# Substitutions at a nanobody interface with GldH

The target was the gliding motility-associated lipoprotein GldH from Odoribacter, possibly represented by a single domain.

Target sequence: MKRMLNLLGILAGLVLGTGCDHTTVGYLDVRNAGYRPDTVYFKAVLNPEDPEEARRIQFEIPWQTTPIEGVQGTLPISYQIRSIVCKQGQEEAIRQFRMIRKGVIELPWDHTVPRGDYIFNLQISNEGRSLAKDSLITIIIN

Starting nanobody (VHH) sequence: QVQLVETGGGLVQPGGSLRLSCTASGFISSAKYATWYRQAPGKQRELVAVINKGGRGTNYTDSVRGRFTISRDNTKNMVYLQMNSLKPEDTAVYYCNVESSSSWGQGTQVTVSS

Predicted complex (target, then binder):
Amino acid sequence: MKRMLNLLGILAGLVLGTGCDHTTVGYLDVRNAGYRPDTVYFKAVLNPEDPEEARRIQFEIPWQTTPIEGVQGTLPISYQIRSIVCKQGQEEAIRQFRMIRKGVIELPWDHTVPRGDYIFNLQISNEGRSLAKDSLITIIIN
Amino acid sequence: QVQLVETGGGLVQPGGSLRLSCTASGFISSAKYATWYRQAPGKQRELVAVINKGGRGTNYTDSVRGRFTISRDNTKNMVYLQMNSLKPEDTAVYYCNVESSSSWGQGTQVTVSS
Repeated sequence: MKRMLNLLGILAGLVLGTGCDHTTVGYLDVRNAGYRPDTVYFKAVLNPEDPEEARRIQFEIPWQTTPIEGVQGTLPISYQIRSIVCKQGQEEAIRQFRMIRKGVIELPWDHTVPRGDYIFNLQISNEGRSLAKDSLITIIIN
Repeated sequence: QVQLVETGGGLVQPGGSLRLSCTASGFISSAKYATWYRQAPGKQRELVAVINKGGRGTNYTDSVRGRFTISRDNTKNMVYLQMNSLKPEDTAVYYCNVESSSSWGQGTQVTVSS
């Protein structure tokens, strides 16, 4: 135990002159953040007689948006659902909508989110910055 | 060709329960998904419920969500539909299917009537 502490102390002293400037202040620009399209449709009830919907059932294909566009900043950039505005189904939506890479919002094929309009407010963050953007996409479940 | 046999229908009062069963000539355990449909007199056959191969993923039509439960038992080659809180509008012939095959069974009649 003591020998390892002493070795770490010596190495820390040797690197002292370079450690002061290694911290980088990031930037984050979300002024043009958005989705194309910014209104998308996910189904509440699948029809197995429709070939595309049967494939969704068979291969467990989730509903997904496109990636978010118009975000620039120091990597890595994280995306979080801050809130979902809807008339009903808030608890189901919060439990089941997921944020994945590059701002893609995902819903399982077998979701139980009620029919309705779901408006997404995001938090977009990197090292040193966190910015809110509201009403970036509407997912209509029908 | 898959041969489908539905059982468990009957006459029940509103608020009652029934459990439907489906067999498919030995192939239910390998089916990637199974479905229940229903057809009321003078209406088109409509989807009721679907269940995936693993048995955990399900989807239901709006009018039955929260009242009906689809399940499968791969060891017995069975698909089930548990129907609770039955309403007169649930009256129909119920059919199962596997992987949307073109084969249909005779179905099982469910009648909800006071």

Residues were numbered sequentially along each chain, not by an antibody scheme. The site comprised a helical stretch of the target, including I57 and Q58, and loops carrying A44 to E49, E60, W109, D110 and R115.

In the starting binder, CDR1 residues K32, Y33 and T35 rested against target Q58, I57 and P48, respectively. CDR2 supplied packing and hydrogen bonds through V50, N52 and N59, and CDR3 reached the target backbone through S100. In the framework, L47 touched target P48, while R45 and D62 formed salt bridges with target E49 and R115.

All structures and effects were computed, with each outcome judged from a predicted interface and nothing measured in a laboratory.

## 1. K32P

The first step replaced binder K32, which lay against target Q58, with proline. Predicted affinity fell, and the starting design remained the current lead. P32 still touched the same glutamine, so the contacts did not explain the loss, although proline may have restricted the CDR1 backbone.

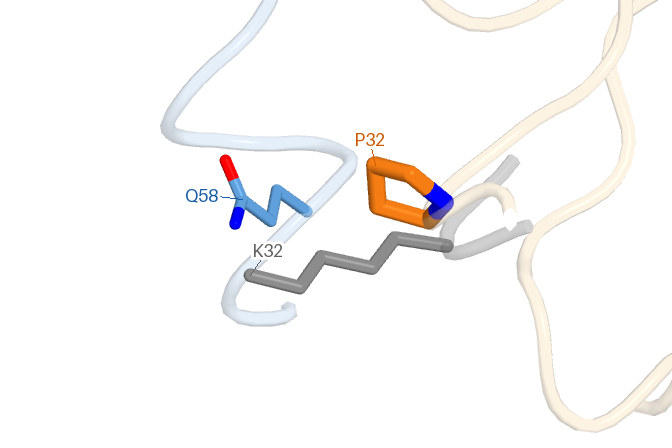
K32P beside target Q58, with the old side chain in gray, the new one in orange and the target in blue. These views use one predicted model apiece and draw its polar contacts as dashes; a bond that most other predictions lack is treated as absent in the text.

## 2. R56Y

Binder R56, in CDR2, only grazed target D110 and was changed to tyrosine. Predicted affinity was essentially unchanged, and arginine was retained. Y56 formed a hydrogen bond to target E60, while binder L47 lost contact with target P48. The gain and loss may have offset each other.

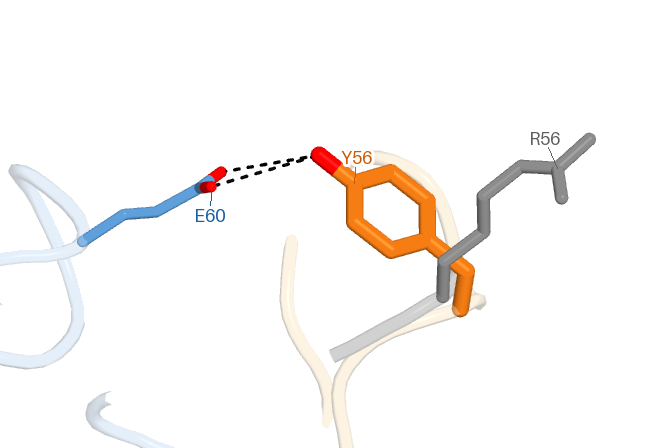
R56Y shown with target E60.

## 3. G57D

Aspartate replaced binder G57, a CDR2 residue in marginal contact with target W109 and D110. Predicted affinity fell sharply, and the substitution was dropped. The binder could no longer be placed reliably. A side chain here may have crowded the target or disturbed a backbone shape that needed glycine, and repulsion from target D110 could have added to the cost.

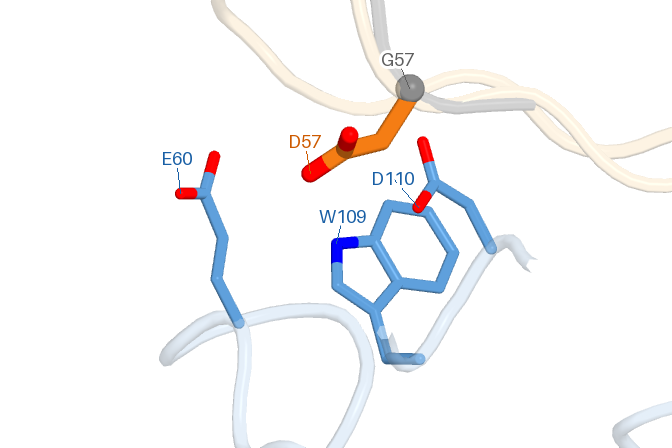
G57D overlaid on the earlier pose, with target E60, W109 and D110.

## 4. G57L

The same glycine, at the edge of target W109 and D110, was next changed to leucine. The result was a large fall in predicted affinity, so G57 stayed. Again, no dependable binding geometry emerged. Because leucine is uncharged, limited space or backbone shape offered a better common explanation than charge.

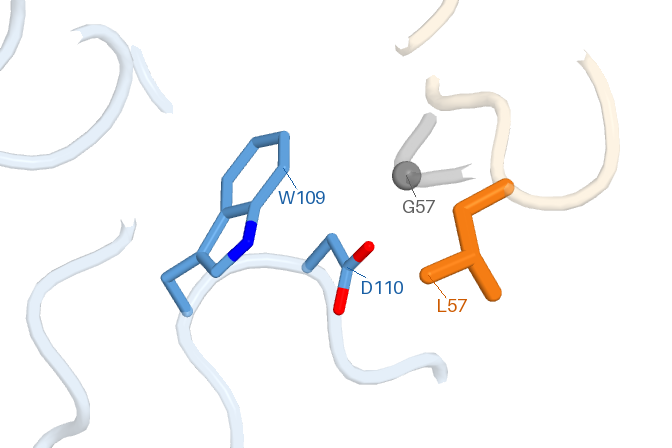
G57L shown with target W109 and D110.

## 5. N52L

Binder N52, in CDR2, hydrogen-bonded to target E60 and lay against target W109. With leucine in its place, predicted affinity fell steeply, and the current lead was kept. The modelled complex was too uncertain to assign contacts. Leucine lacks the polar amide and is somewhat bulkier, which may have suited the space beside a carboxylate poorly.

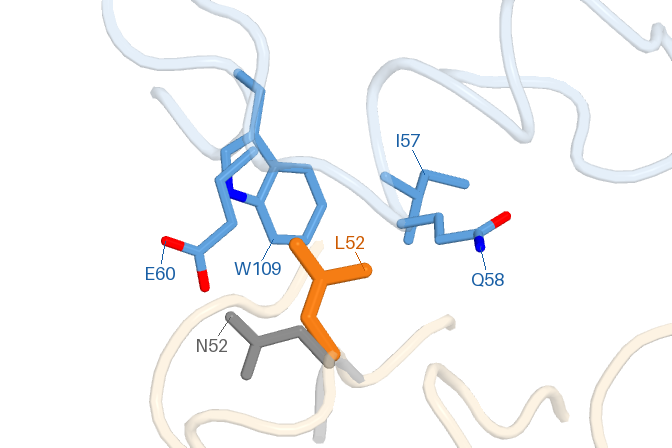
N52L overlaid on the earlier pose, with target I57, Q58, E60 and W109.

## 6. S100T

Threonine replaced binder S100, the CDR3 residue that hydrogen-bonded to the backbone of target P48. Predicted affinity fell, and serine was retained. T100 made no consistent contact with the target despite keeping a hydroxyl. Its added methyl group may have turned that hydroxyl away without providing anything in return.

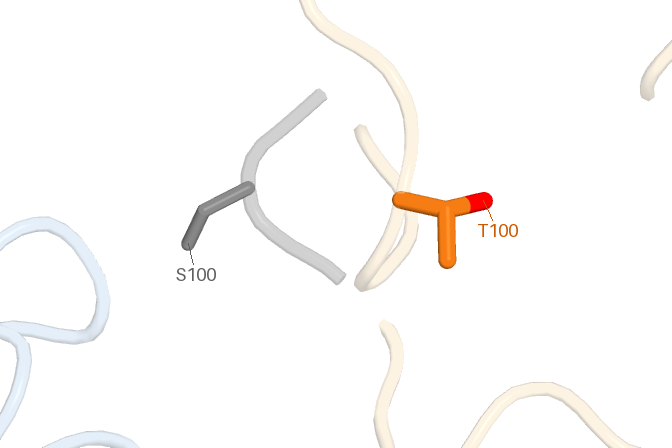
S100T, with the old binder overlaid on the new pose.

## 7. Y33F

Binder Y33, in CDR1, rested on target I57 and was changed to phenylalanine. Predicted affinity rose, and this variant became the current lead. F33 kept the contact with target I57 and also reached P48 and A54. Removing the hydroxyl probably let the ring settle into this nonpolar patch between loop and helix without burying a polar group.

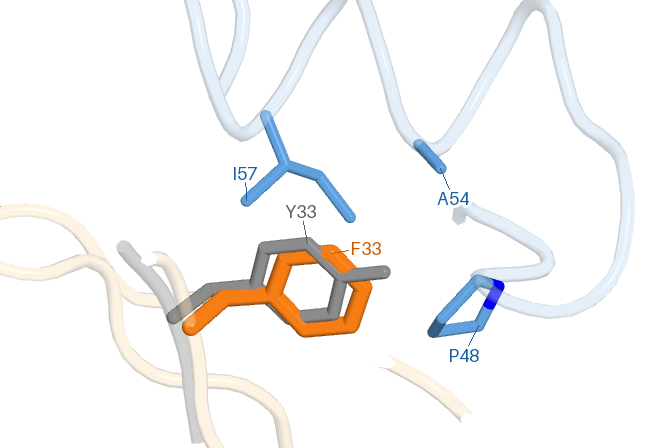
Y33F shown with target P48, A54 and I57.

## 8. N52Y

On the Y33F background, tyrosine replaced binder N52, the partner of target E60 and W109. Predicted affinity fell by a wide margin, and the variant was set aside. No reliable placement was obtained. The aromatic ring was plausibly too large for the space that asparagine had occupied.

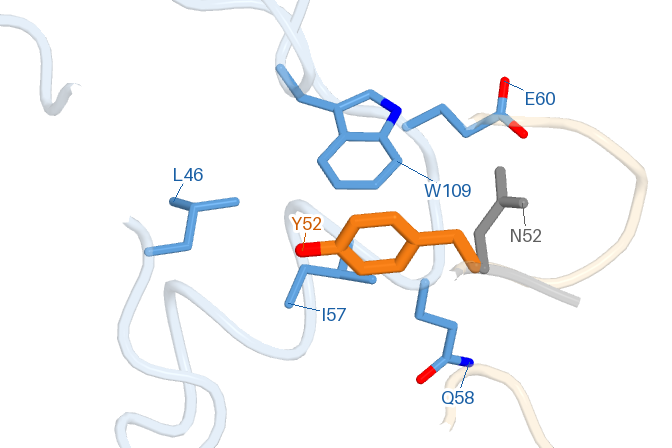
N52Y overlaid on the earlier pose, with target L46, I57, Q58, E60 and W109.

## 9. N52F

Phenylalanine was then substituted for binder N52, again replacing the side chain that engaged target E60 and W109. A large fall in predicted affinity left the current lead unchanged.

The binder shifted on the target, and F52 lay against target V45, L46, I57 and W109. Binder K32 left target Q58 to form a salt bridge with target E60 and a hydrogen bond to the I57 backbone. Meanwhile, binder F33 lost target A54, and binder T35 lost target P48. Accommodating the ring apparently displaced CDR1 from its nonpolar patch, at a cost the new contacts did not repay.

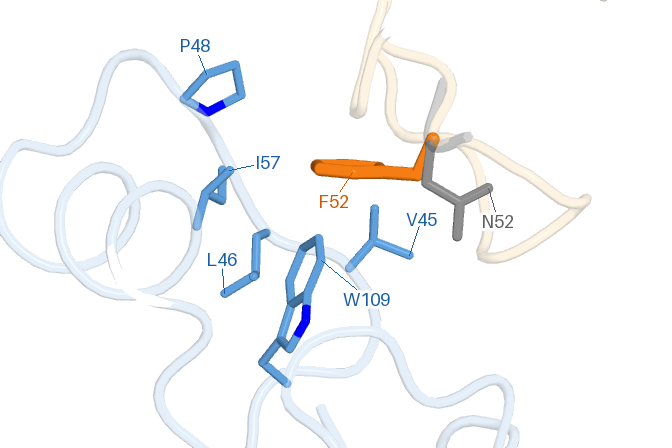
N52F with target V45, L46, P48, I57 and W109, the old binder overlaid on the new pose.

## 10. N52L/T58A/E99W/S100P

This step changed CDR2 and CDR3 together. Binder N52 had engaged target E60 and W109, and binder T58 had brushed target W109 and D110. Binder E99 had no regular partner, while S100 bonded to the backbone of target P48. Predicted affinity fell, and none of the substitutions was kept.

L52 touched target E60 and W109 without the hydrogen bond, A58 met target W109, and W99 met target A54. P100 made no lasting contact, and binder N59 lost its bond to the backbone of target A44. Lost hydrogen bonds may have outweighed the added packing, but no single substitution could be blamed. The fall was smaller than for N52L in step 5, suggesting that the cost of leucine depended on its surroundings.

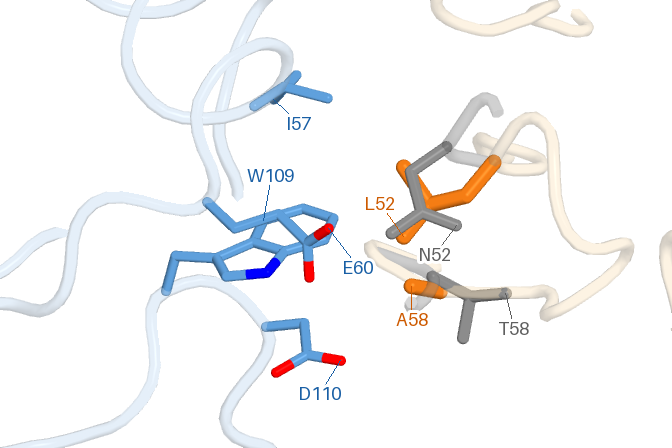
N52L and T58A shown with target I57, E60, W109 and D110.

## 11. F33I/V50L/G57W/S100F

These substitutions spanned all three CDRs. Binder F33 had covered target P48, A54 and I57, and binder V50 had touched target I57. Binder G57 had bordered target W109 and D110, and binder S100 had bonded to the target P48 backbone. Predicted affinity fell sharply, and the set was discarded.

The complex could not be modelled with confidence. G57W was a plausible contributor, given the earlier results at that position, but its effect was not isolated.

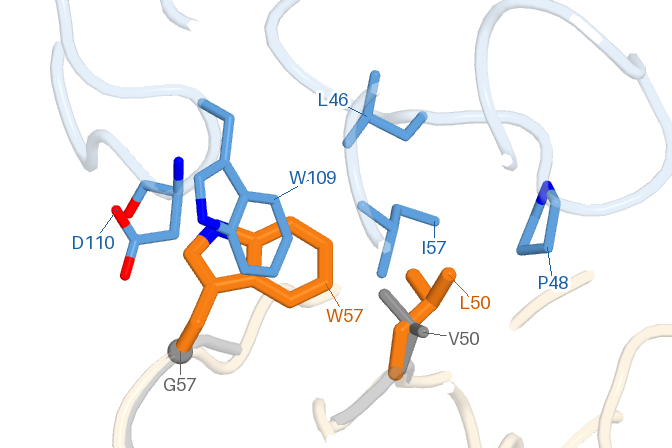
G57W and V50L overlaid on the earlier pose, with target L46, P48, I57, W109 and D110.

## 12. N52R

Arginine took the place of binder N52, next to target E60 and W109. Predicted affinity fell far below that of the current lead, which was retained. No trustworthy arrangement was found. Although arginine could in principle pair with target E60, its length probably made it another poor fit for a confined position.

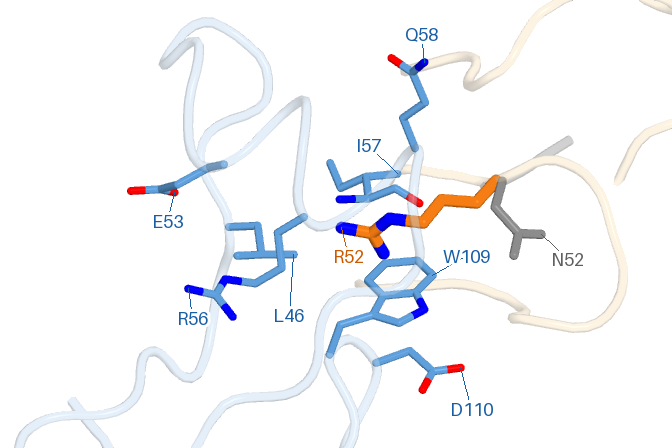
N52R overlaid on the earlier pose, with target residues including L46, I57, Q58 and W109.

## 13. R56P

Binder R56, with its slight contact to target D110, was changed to proline. Predicted affinity fell steeply, and the substitution was not carried forward. The binder's position became uncertain. Since tyrosine had been tolerated here, a constraint on the CDR2 backbone was a likelier cause than loss of the arginine side chain.

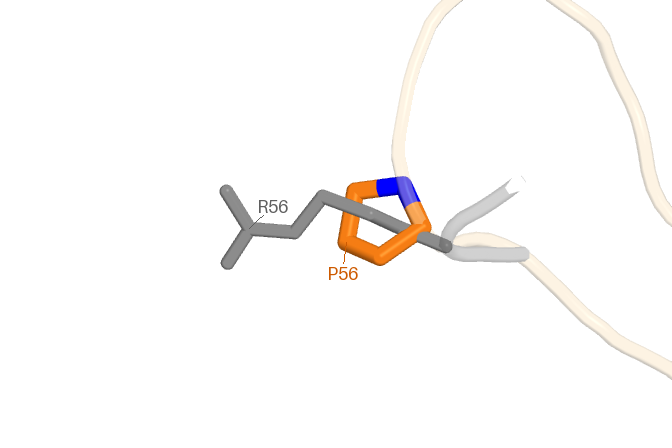
Close-up of R56P in the binder.

## 14. N59W

Binder N59, in CDR2, hydrogen-bonded to the backbone of target A44 and L46 and was replaced by tryptophan. The fall in predicted affinity was large, so asparagine stayed.

W59 lay against target V45 and D110, and binder R65 gained a contact with target T112. The backbone hydrogen bonds disappeared, as did the salt bridges from binder R45 and D62 to target E49 and R115. An amide can both donate and accept hydrogen bonds along an exposed backbone, a role the bulky indole probably could not fill.

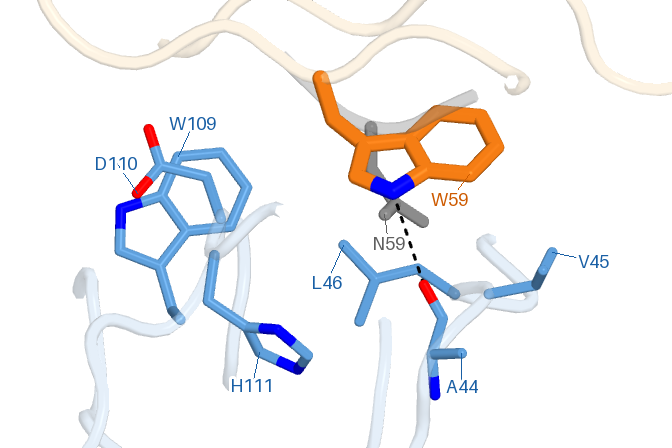
N59W shown with target A44, V45, L46, W109, D110 and H111.

## 15. V50I

Isoleucine replaced binder V50, the CDR2 residue that touched target I57. Predicted affinity rose, making Y33F/V50I the current lead. I50 reached target L46 and P48 as well as I57, so the extra carbon probably filled spare room in the nonpolar patch. The salt bridge between binder R45 and target E49 was lost, which suggested that it was dispensable.

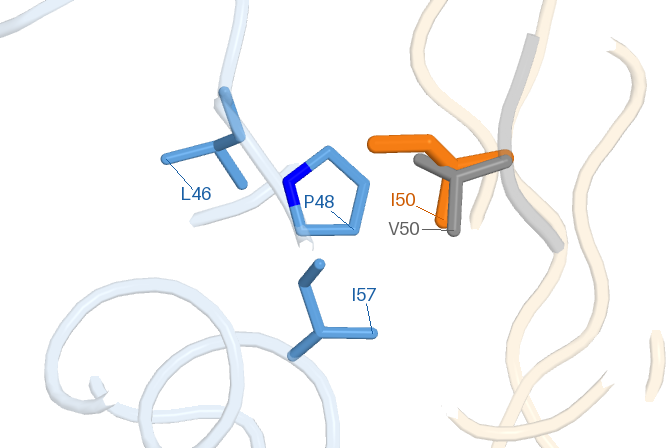
V50I shown with target L46, P48 and I57.

## 16. N52S/K53R/E99R/S100N

This step combined substitutions in CDR2 and CDR3. Binder N52 had contacted target E60 and W109, and binder S100 had bonded to the target P48 backbone, whereas binder K53 and E99 had no stable partners. Predicted affinity rose, and the whole set was carried forward.

S52 stayed against target W109 without the bond to E60, and N100 made no persistent contact. New interactions converged on target Q58: R53 hydrogen-bonded to its backbone, R99 lay against it, and the backbones of binder A31 and F33 formed hydrogen bonds with it, while binder K32 lost contact. This network may have outweighed the bonds given up, with serine small enough to fit at position 52. The individual contributions were not separated.

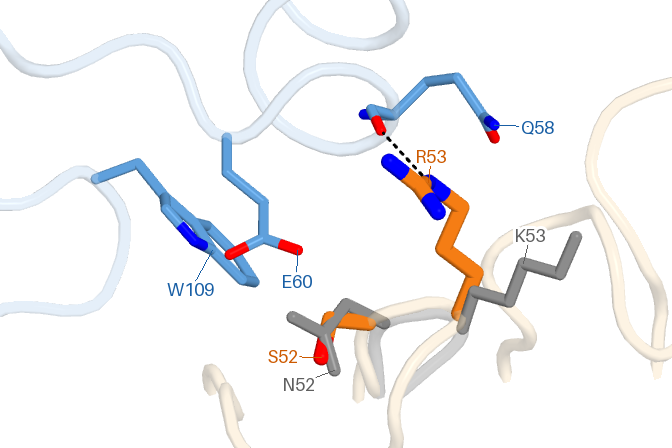
N52S and K53R shown with target Q58, E60 and W109.

## Final design and interface preferences

The best design was Y33F/V50I/N52S/K53R/E99R/S100N. Its predicted affinity was far above that of the starting nanobody, and its interface was modelled with confidence.

Final sequence: QVQLVETGGGLVQPGGSLRLSCTASGFISSAKFATWYRQAPGKQRELVAIISRGGRGTNYTDSVRGRFTISRDNTKNMVYLQMNSLKPEDTAVYYCNVRNSSSWGQGTQVTVSS

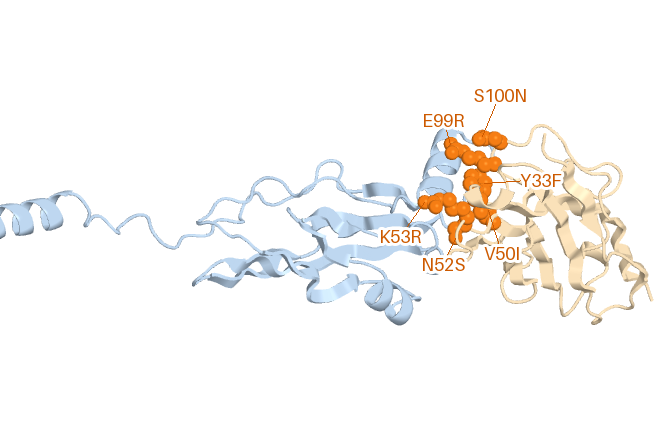
The final complex, with the target in pale blue, the binder in pale orange and side chains that differ from the start as orange spheres.

The predictions favored close nonpolar packing over target L46, P48, A54 and I57. Phenylalanine at binder position 33 and isoleucine at 50 each helped as single substitutions, with T35 and L47 also resting on target P48. In the final complex, I50 additionally reached target W109.

Around this patch, the favored design kept the amide of binder N59 on the backbone of target A44 and L46, and acidic binder D62 opposite target R115. It also surrounded target Q58 with the CDR1 backbone and arginines at 53 and 99, although these were supported only as part of a combination.

The predictions favored a small polar residue at binder position 52, either asparagine or, within that combination, serine, together with glycine at 57. They disfavored leucine, aromatic rings or arginine at 52, proline at 32 or 56, tryptophan at 59, and giving up the hydrogen bond at 100 without compensation elsewhere.